# Mutations of a minibinder against a mannose-specific EIIAB component

The target was the mannose-specific EIIAB component of the Clostridium phosphotransferase system, or possibly one domain of it. The site combined helical residues, including L24, L98, E99, L102 and L103, with a loop containing D105 and T106.

Target sequence: MTTNVIIVGHGNYGTGIESSIKLLAGQTEGVEFIDFLEEDTDVTLKDKISKAIANGETAKTLFVCDLLGGTPFKVCVEISYEKENMEVVAGCNIGAILETILLKDTMEIGELADNIVKGTKDTAVRFLKVKPAEAAGNDDLSFEDGI

Starting 69-residue minibinder: MDKAFEKLGERLAREHPSEDSAVFLPAGRALDKLLDKIERKGSITGVEEEAVKKLFELLRESYRKIMAQ

Predicted structure:
């Protein structure tokens, strides 16, 4: 059973993520990219998302939204309501999105949703600068251990 | 350590920053997680086997490009 990943957000979030994913990893299967543009409403967006759920027989669906509580998020929550084959996440980074796309058909939908959220938290990092004298006594850059 | 490909990816991103090392890290995390799952189950499905093959190819290609720089 395959999983669809539907990436949706404000402006060119969807097509912007698409551009980055294809540059980094090439062609993707089972991933749809949807923009919520200035001319869109919740109604037109819902139509776009519904058409992207094209394999309606048994596909599992992960909705990846840009922002918690925005229109894309609210529409995805509405569509997913009481459907065990659909999960919604928001605020994920591109590294976690790519990791999740690569794993999407190997996990149950709830596990996949938990994975992308945890992956986001695990891979959001701040580079910590060290002075040359302080770094000499330890071979590691600071973010190696902190992730 | 169980996170061998993730750790290699972090090192490559630090020592050889590039688009290829940037893709290596999430692919490495994916492969580590998938292999850990398979090991815990004690079996591999056809879907998982295909995913492992695709991840190895992606990691191998990325690494080769990194080292050619």
């Amino acid at each position: 059973m395959t999983t669809n990943v539907i990436i949706v957000g404000h402006g060119n979030y969807g097509t912007g993520i698409e551009s980055s994913i294809k540059l980094l990893a090439g062609q993707t299967e089972g991933v749809e990219f949807i923009d919520f543009l200035e001319e869109d409403t919740d109604v037109t967006l819902k139509d776009k998302i519904s058409k992207a759920i094209a394999n309606g027989e048994t596909a599992k669906t992960l909705f990846v939204c840009d922002l918690l509580g925005g229109t894309p998020f609210k529409v995805c929550v509405e569509i997913s309501y009481e459907k065990e084959n659909m999960e919604v996440v928001a605020g994920c980074n591109i590294g976690a999105i790519l990791e999740t796309i690569l794993l999407k058909d190997t996990m149950e939908i709830g596990e996949l949703a938990d994975n992308i959220v945890k992956g986001t938290k695990d891979t959001a990092v701040r580079f910590l600068k060290v002075k040359p004298a302080e770094a000499a006594g330890n071979d590691d850059l600071s973010f190696e251990d902190g992730i | 350590m169980d996170k061998a490909f993730e750790k290699l990816g972090e090192r490559l991103a630090r020592e050889h920053p590039s688009e290829d090392s940037a893709v290596f890290l999430p692919a490495g995390r994916a492969l580590d997680k998938l292999l850990d799952k398979i090991e815990r189950k004690g079996s591999i499905t056809g879907v998982e086997e295909e995913a492992v093959k695709k991840l190895f190819e992606l990691l191998r290609e990325s690494y080769r490009k990194i080292m050619a720089q």

All structures and outcomes here were computed, and none was checked by experiment. Every mutation was made in the binder and compared with the parent sequence, the best design up to that point.

## Trial 1: E to P at position 6

E6, in helix 1, had no stable contact with the target. Mutation to proline left predicted affinity essentially unchanged, and the parent sequence was kept. Proline made no lasting contact either.

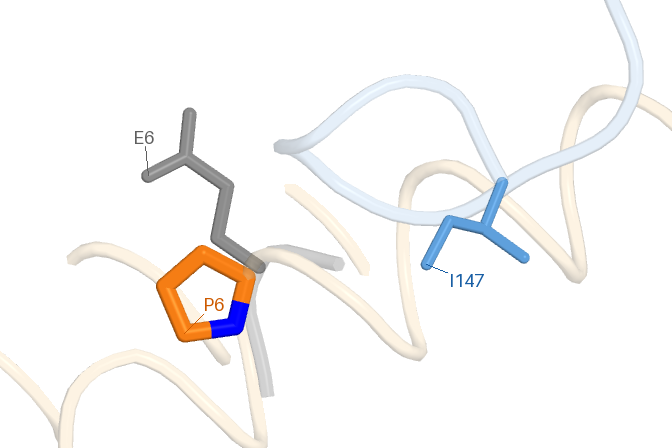
E to P at position 6 near target I147, with old side chains gray, new ones orange and target residues blue. The close-ups each come from a single predicted structure, whose polar contacts are dashed; the text follows the consensus of the predictions, so the two can differ.

## Trial 2: A to H at position 27

A27, in helix 2, grazed target L102. The histidine variant underperformed in silico and had no reliable binding pose. There may have been little room for a larger side chain.

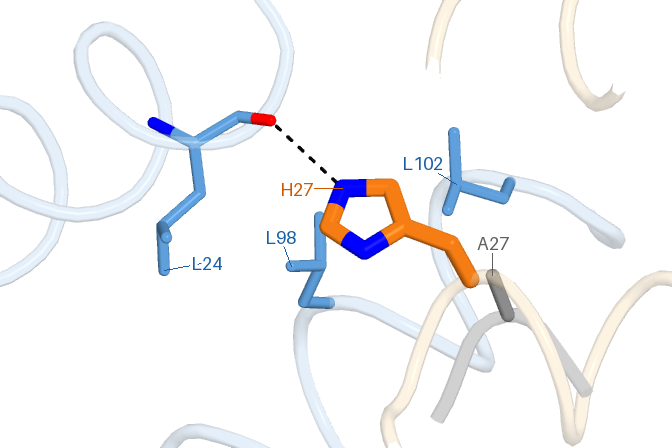
A to H at position 27, with target L24, L98 and L102.

## Trial 3: L to E at position 34

L34, in helix 2, rested against target T106. With glutamate, predicted affinity decreased and the pose became uncertain. A carboxylate probably could not replace leucine's nonpolar contact.

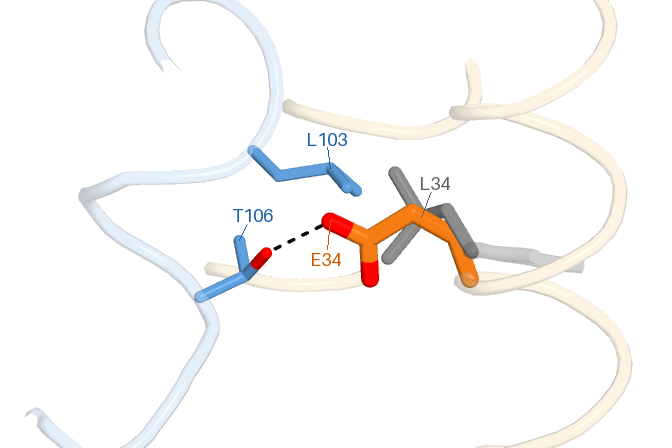
L to E at position 34, with target L103 and T106.

## Trial 4: A to K at position 30, K to W at 37, L to M at 55

In helix 2, A30 touched target L103, while K37 hydrogen-bonded to the T106 backbone and formed a salt bridge with E111. L55, in helix 3, met target L102. The combination was computed to be strongly unfavorable and could not be placed reliably. Tryptophan cannot form that salt bridge, though any of the mutations could have contributed.

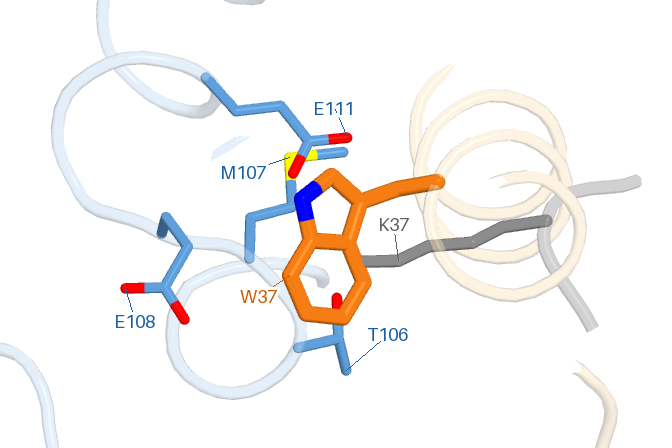
K to W at position 37, overlaid on the parent's pose, with target T106, M107, E108 and E111.

## Trial 5: R to E at position 29

R29, in helix 2, lay against target E99 and T123 and formed salt bridges with E99 and D122. Predicted affinity decreased sharply, and no dependable pose emerged. Glutamate was probably repelled by this acidic patch.

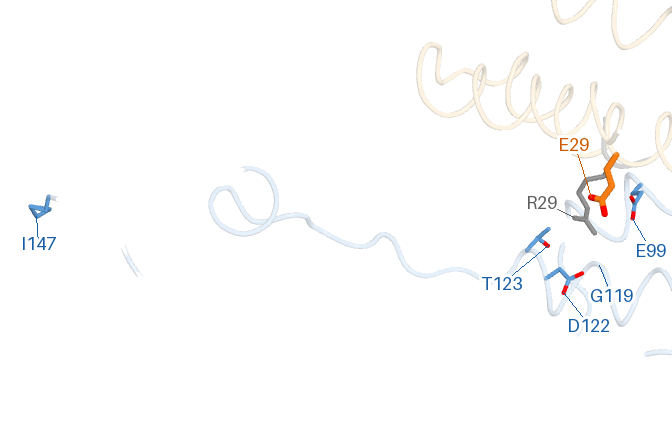
R to E at position 29, with target E99, D122 and T123.

## Trial 6: V to S at position 23, R to F at 29, L to M at 55

V23, in helix 2, contacted target L24, R29 the acidic patch, and L55 target L102. This variant underperformed in silico, with its placement unresolved. Losing nonpolar surface at 23 and positive charge at 29 were both plausible causes.

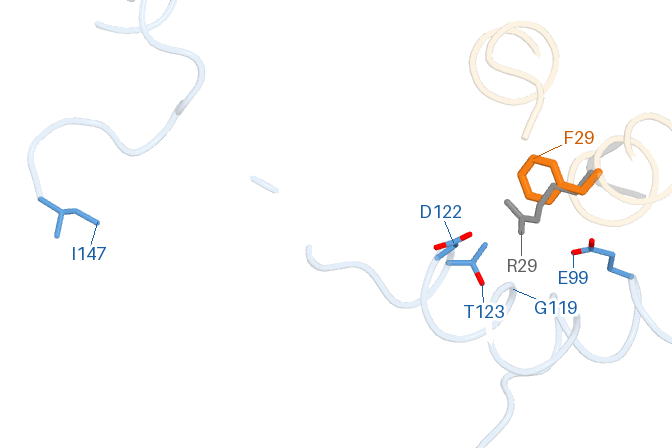
R to F at position 29, with target E99, D122 and T123.

## Trial 7: H to N at position 16

H16 sat in a loop without persistent target contact. The mutation was computed to be about neutral and was not adopted. Asparagine likewise stayed out of the interface.

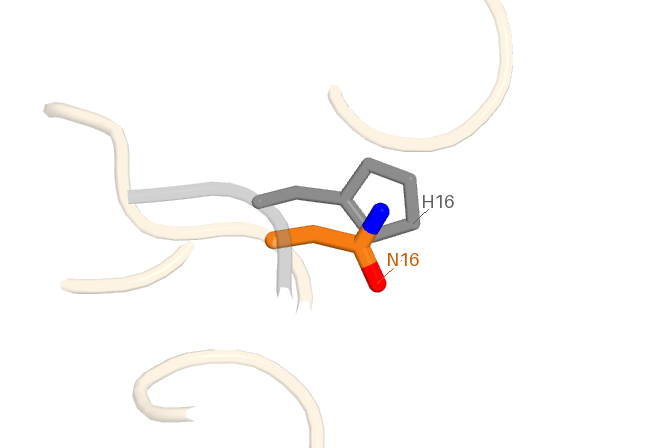
H to N at position 16, with no target residue close enough to draw.

## Trial 8: V to Y at position 23

V23 leaned on target L24. Tyrosine was computed to be unfavorable and left the binding geometry in doubt. Its ring may have been too large for the space valine filled.

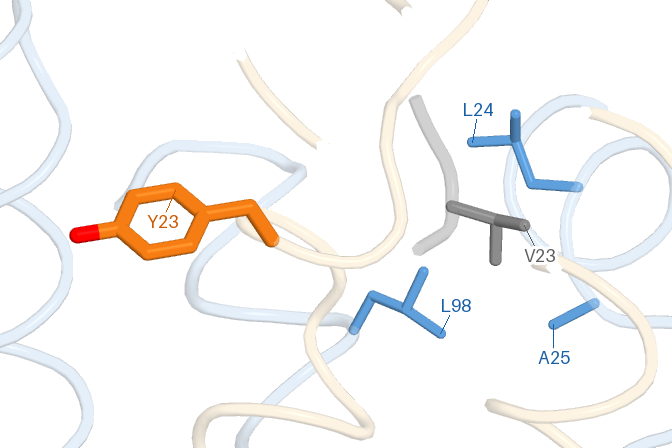
V to Y at position 23, overlaid on the parent's pose, with target L24, A25 and L98.

## Trial 9: E to D at position 19, R to I at 29, K to E at 33

In helix 2, E19 brushed target L23 and L24, and R29 paired with E99 and D122. K33 lay against target E99 and L103, forming a salt bridge with E99 and a hydrogen bond with N115. The variant underperformed badly in silico and lacked a credible pose. Removing both positive charges near E99 while adding a negative one was a likely cause.

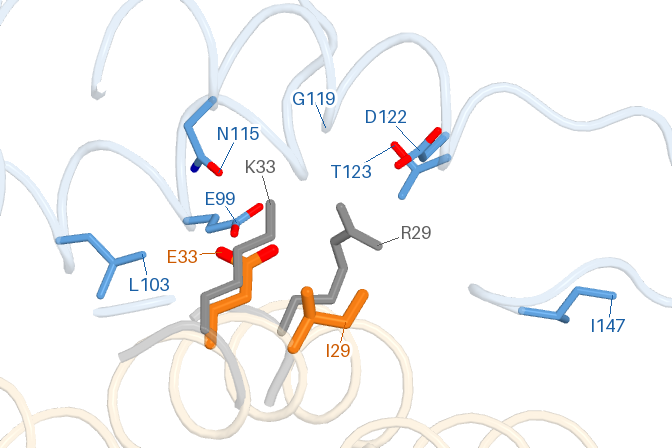
K to E at position 33 and R to I at 29, with target E99, N115 and D122.

## Trial 10: P to K at position 26, A to N at 27, K to S at 33

P26, in helix 2, sat against target L98 and E99, A27 skimmed L102, and K33 engaged E99, L103 and N115. A large decrease in predicted affinity followed, with no trustworthy pose. Serine could not reproduce lysine's reach or charge, although its effect was not isolated.

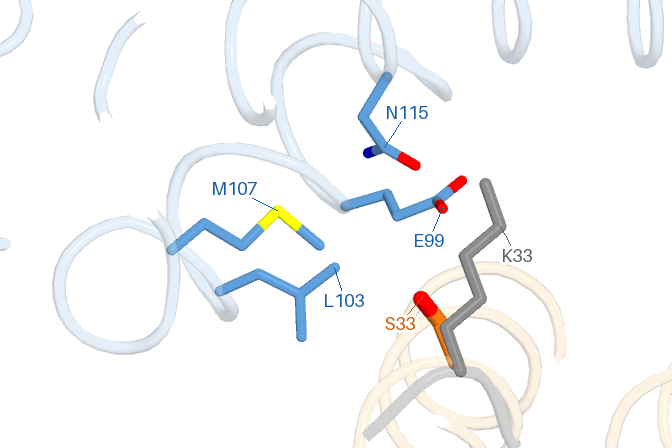
K to S at position 33, overlaid on the parent's pose, with target E99, L103 and N115.

## Trial 11: E to S at position 10, V to R at 23, R to L at 29

E10, in helix 1, had no regular target partner, whereas V23 met target L24 and R29 the acidic patch. Together the mutations were computed to be highly unfavorable, and the complex was poorly defined. Charge was perhaps misplaced twice, added beside a leucine and removed beside acids.

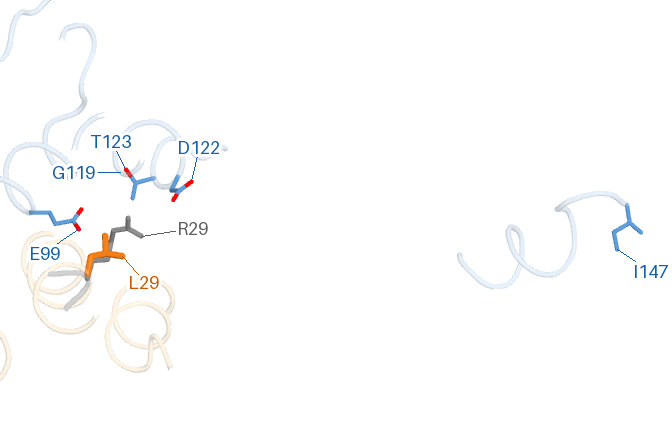
R to L at position 29, with target E99, D122 and T123.

## Trial 12: A to D at position 51

A51, in helix 3, made slight contact with target T106. Predicted affinity decreased steeply, leaving no convincing pose. Aspartate may have been costly to shield from water there, and it also forms helices less readily.

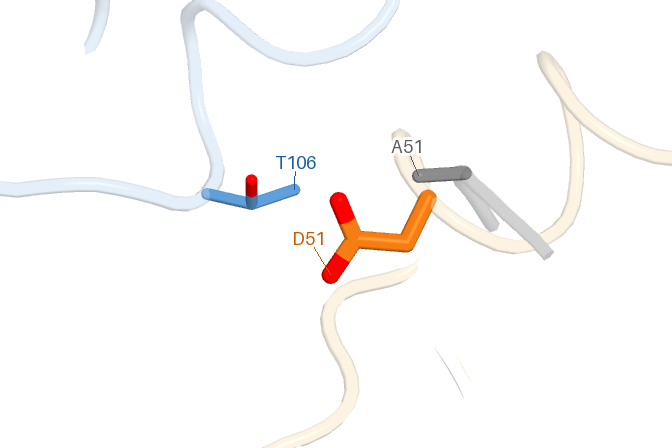
A to D at position 51, overlaid on the parent's pose, with target T106.

## Trial 13: L to W at position 34

L34 abutted target T106. Tryptophan underperformed by a wide margin in silico, and its contacts could not be established. Taken with the glutamate result, this suggested that size mattered here as well as nonpolar character.

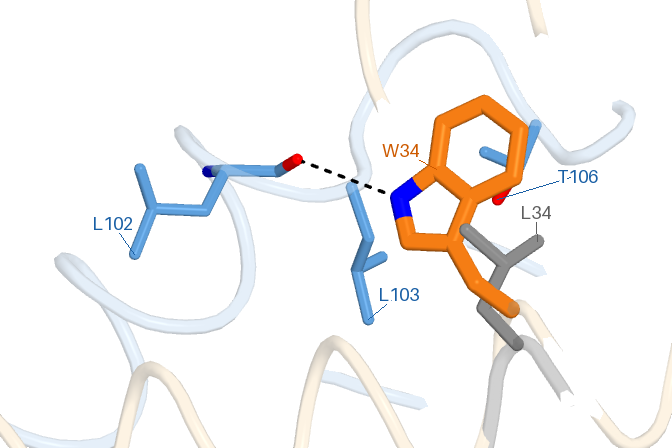
L to W at position 34, with target L102, L103 and T106.

## Trial 14: L to I at position 55

L55 nestled against target L102. Predicted affinity increased, and this variant became the parent sequence. Isoleucine kept the L102 contact, while binder P26, A30 and L58 gained contacts with target G95, L102 and A25, respectively. Its different branching may have let the helices settle more closely onto the site.

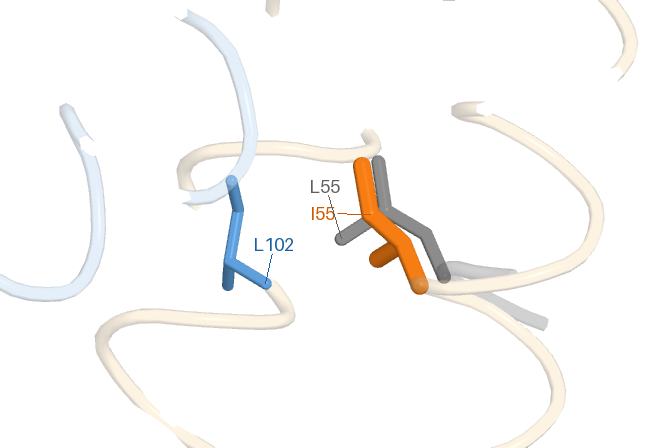
L to I at position 55, with target L102.

## Trial 15: P to I at position 26

P26 now touched target G95, L98 and E99. The isoleucine variant outperformed the parent sequence in silico and replaced it. I26 contacted L98 and E99 but not G95, and binder R29 lost its packing against E99 and both salt bridges. The contacts therefore did not explain the gain, though removing proline may have regularized helix 2.

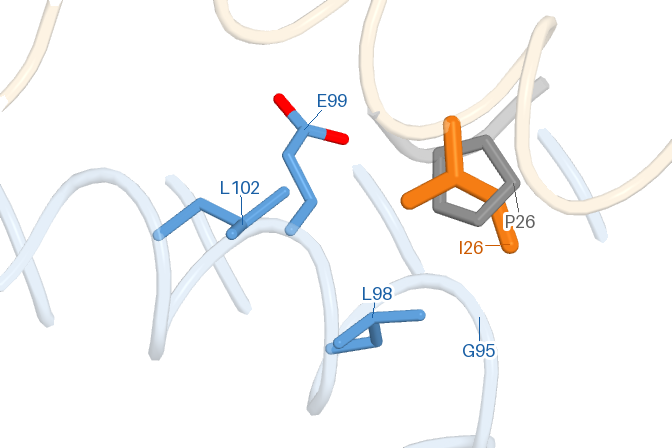
P to I at position 26, with target G95, L98 and E99.

## Trial 16: V to M at position 23, A to V at 27, I to E at 55

V23 contacted target L24, while A27 lightly touched L102 and I55 lay firmly against it. The set was computed to be very unfavorable. M23 retained L24, V27 pressed on L102 and binder R29 gained target T123, but E55 only grazed L102 and L103. Binder L58 lost target A25 and L102, and K33 lost L103. Placing a charge among the leucines was a likely, though unproven, cause.

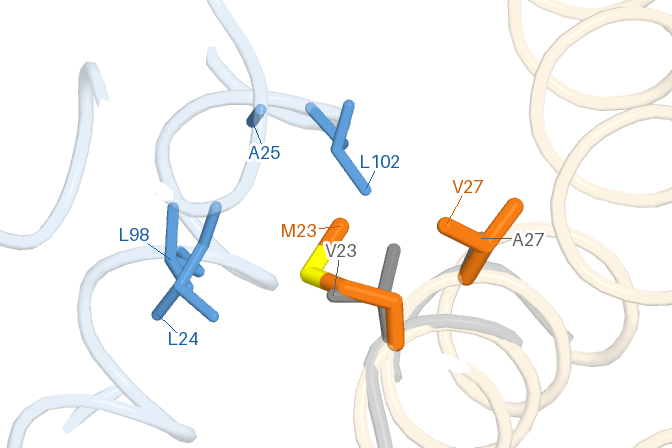
V to M at position 23 and A to V at 27, with target L24 and L102.

## Trial 17: R to F at position 14, A to Y at 27, A to Y at 30

R14, in helix 1, had no steady partner in this parent sequence. A27 just reached target L102, and A30 fitted against L102 and L103. Predicted affinity decreased greatly, and the binder's placement was unclear. Two aromatic rings probably crowded a closely apposed surface.

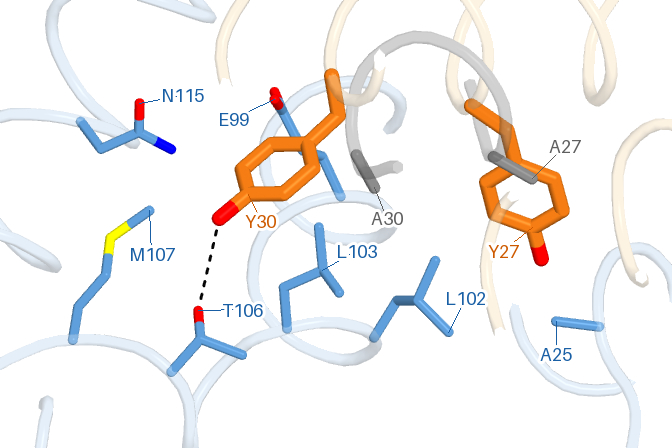
A to Y at positions 27 and 30, with target L102, L103 and T106.

## Trial 18: M to S at position 1, A to M at 13, A to V at 51

Neither M1, at the terminus, nor A13, in helix 1, held a target contact, while A51 brushed target L102 and T106. The combination was computed to be favorable and was retained. S1 and M13 stayed out of the interface, V51 settled against T106, and binder E19 and R29 gained packing with target L24 and E99, respectively. Valine may have filled a small nonpolar gap, but no mutation could be credited alone.

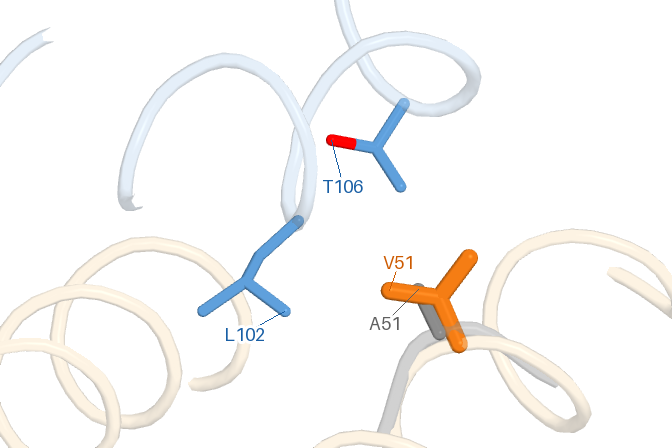
A to V at position 51, with target L102 and T106.

## The final design

The best design carried the mutations of trials 14, 15 and 18. It far outperformed the starting design in silico, and its interface was predicted with confidence.

Final sequence: SDKAFEKLGERLMREHPSEDSAVFLIAGRALDKLLDKIERKGSITGVEEEVVKKIFELLRESYRKIMAQ

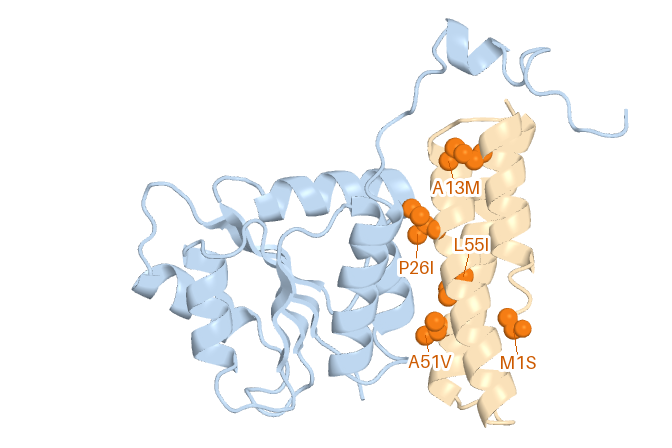
The final complex, with the target pale blue, the binder pale orange and mutated side chains as orange spheres.

## What the target wanted from a binder

The predictions favored aliphatic side chains of moderate size along binder helices 2 and 3. V23 met target L24, I26 met L98 and E99, and I55 and L58 covered L102. L34 and V51 flanked target T106, with V47 against D105. Alanine appeared to suit positions 27 and 30, facing target L102 and L103, although position 30 was never varied alone.

Positive residues were favored beside the target's acids: K33 for E99, K37 for E111 and R29 near E99. The lysines were replaced only in combinations, and R29 ended without its salt bridges, so no individual bridge was shown to be essential.

The predictions argued against bulky rings at binder positions 23, 27 and 34, and against acids at 29, 34 and 51. Variants with an acid at 33 or 55, or tyrosine at 30, also fared poorly in silico, though other mutations shared the responsibility.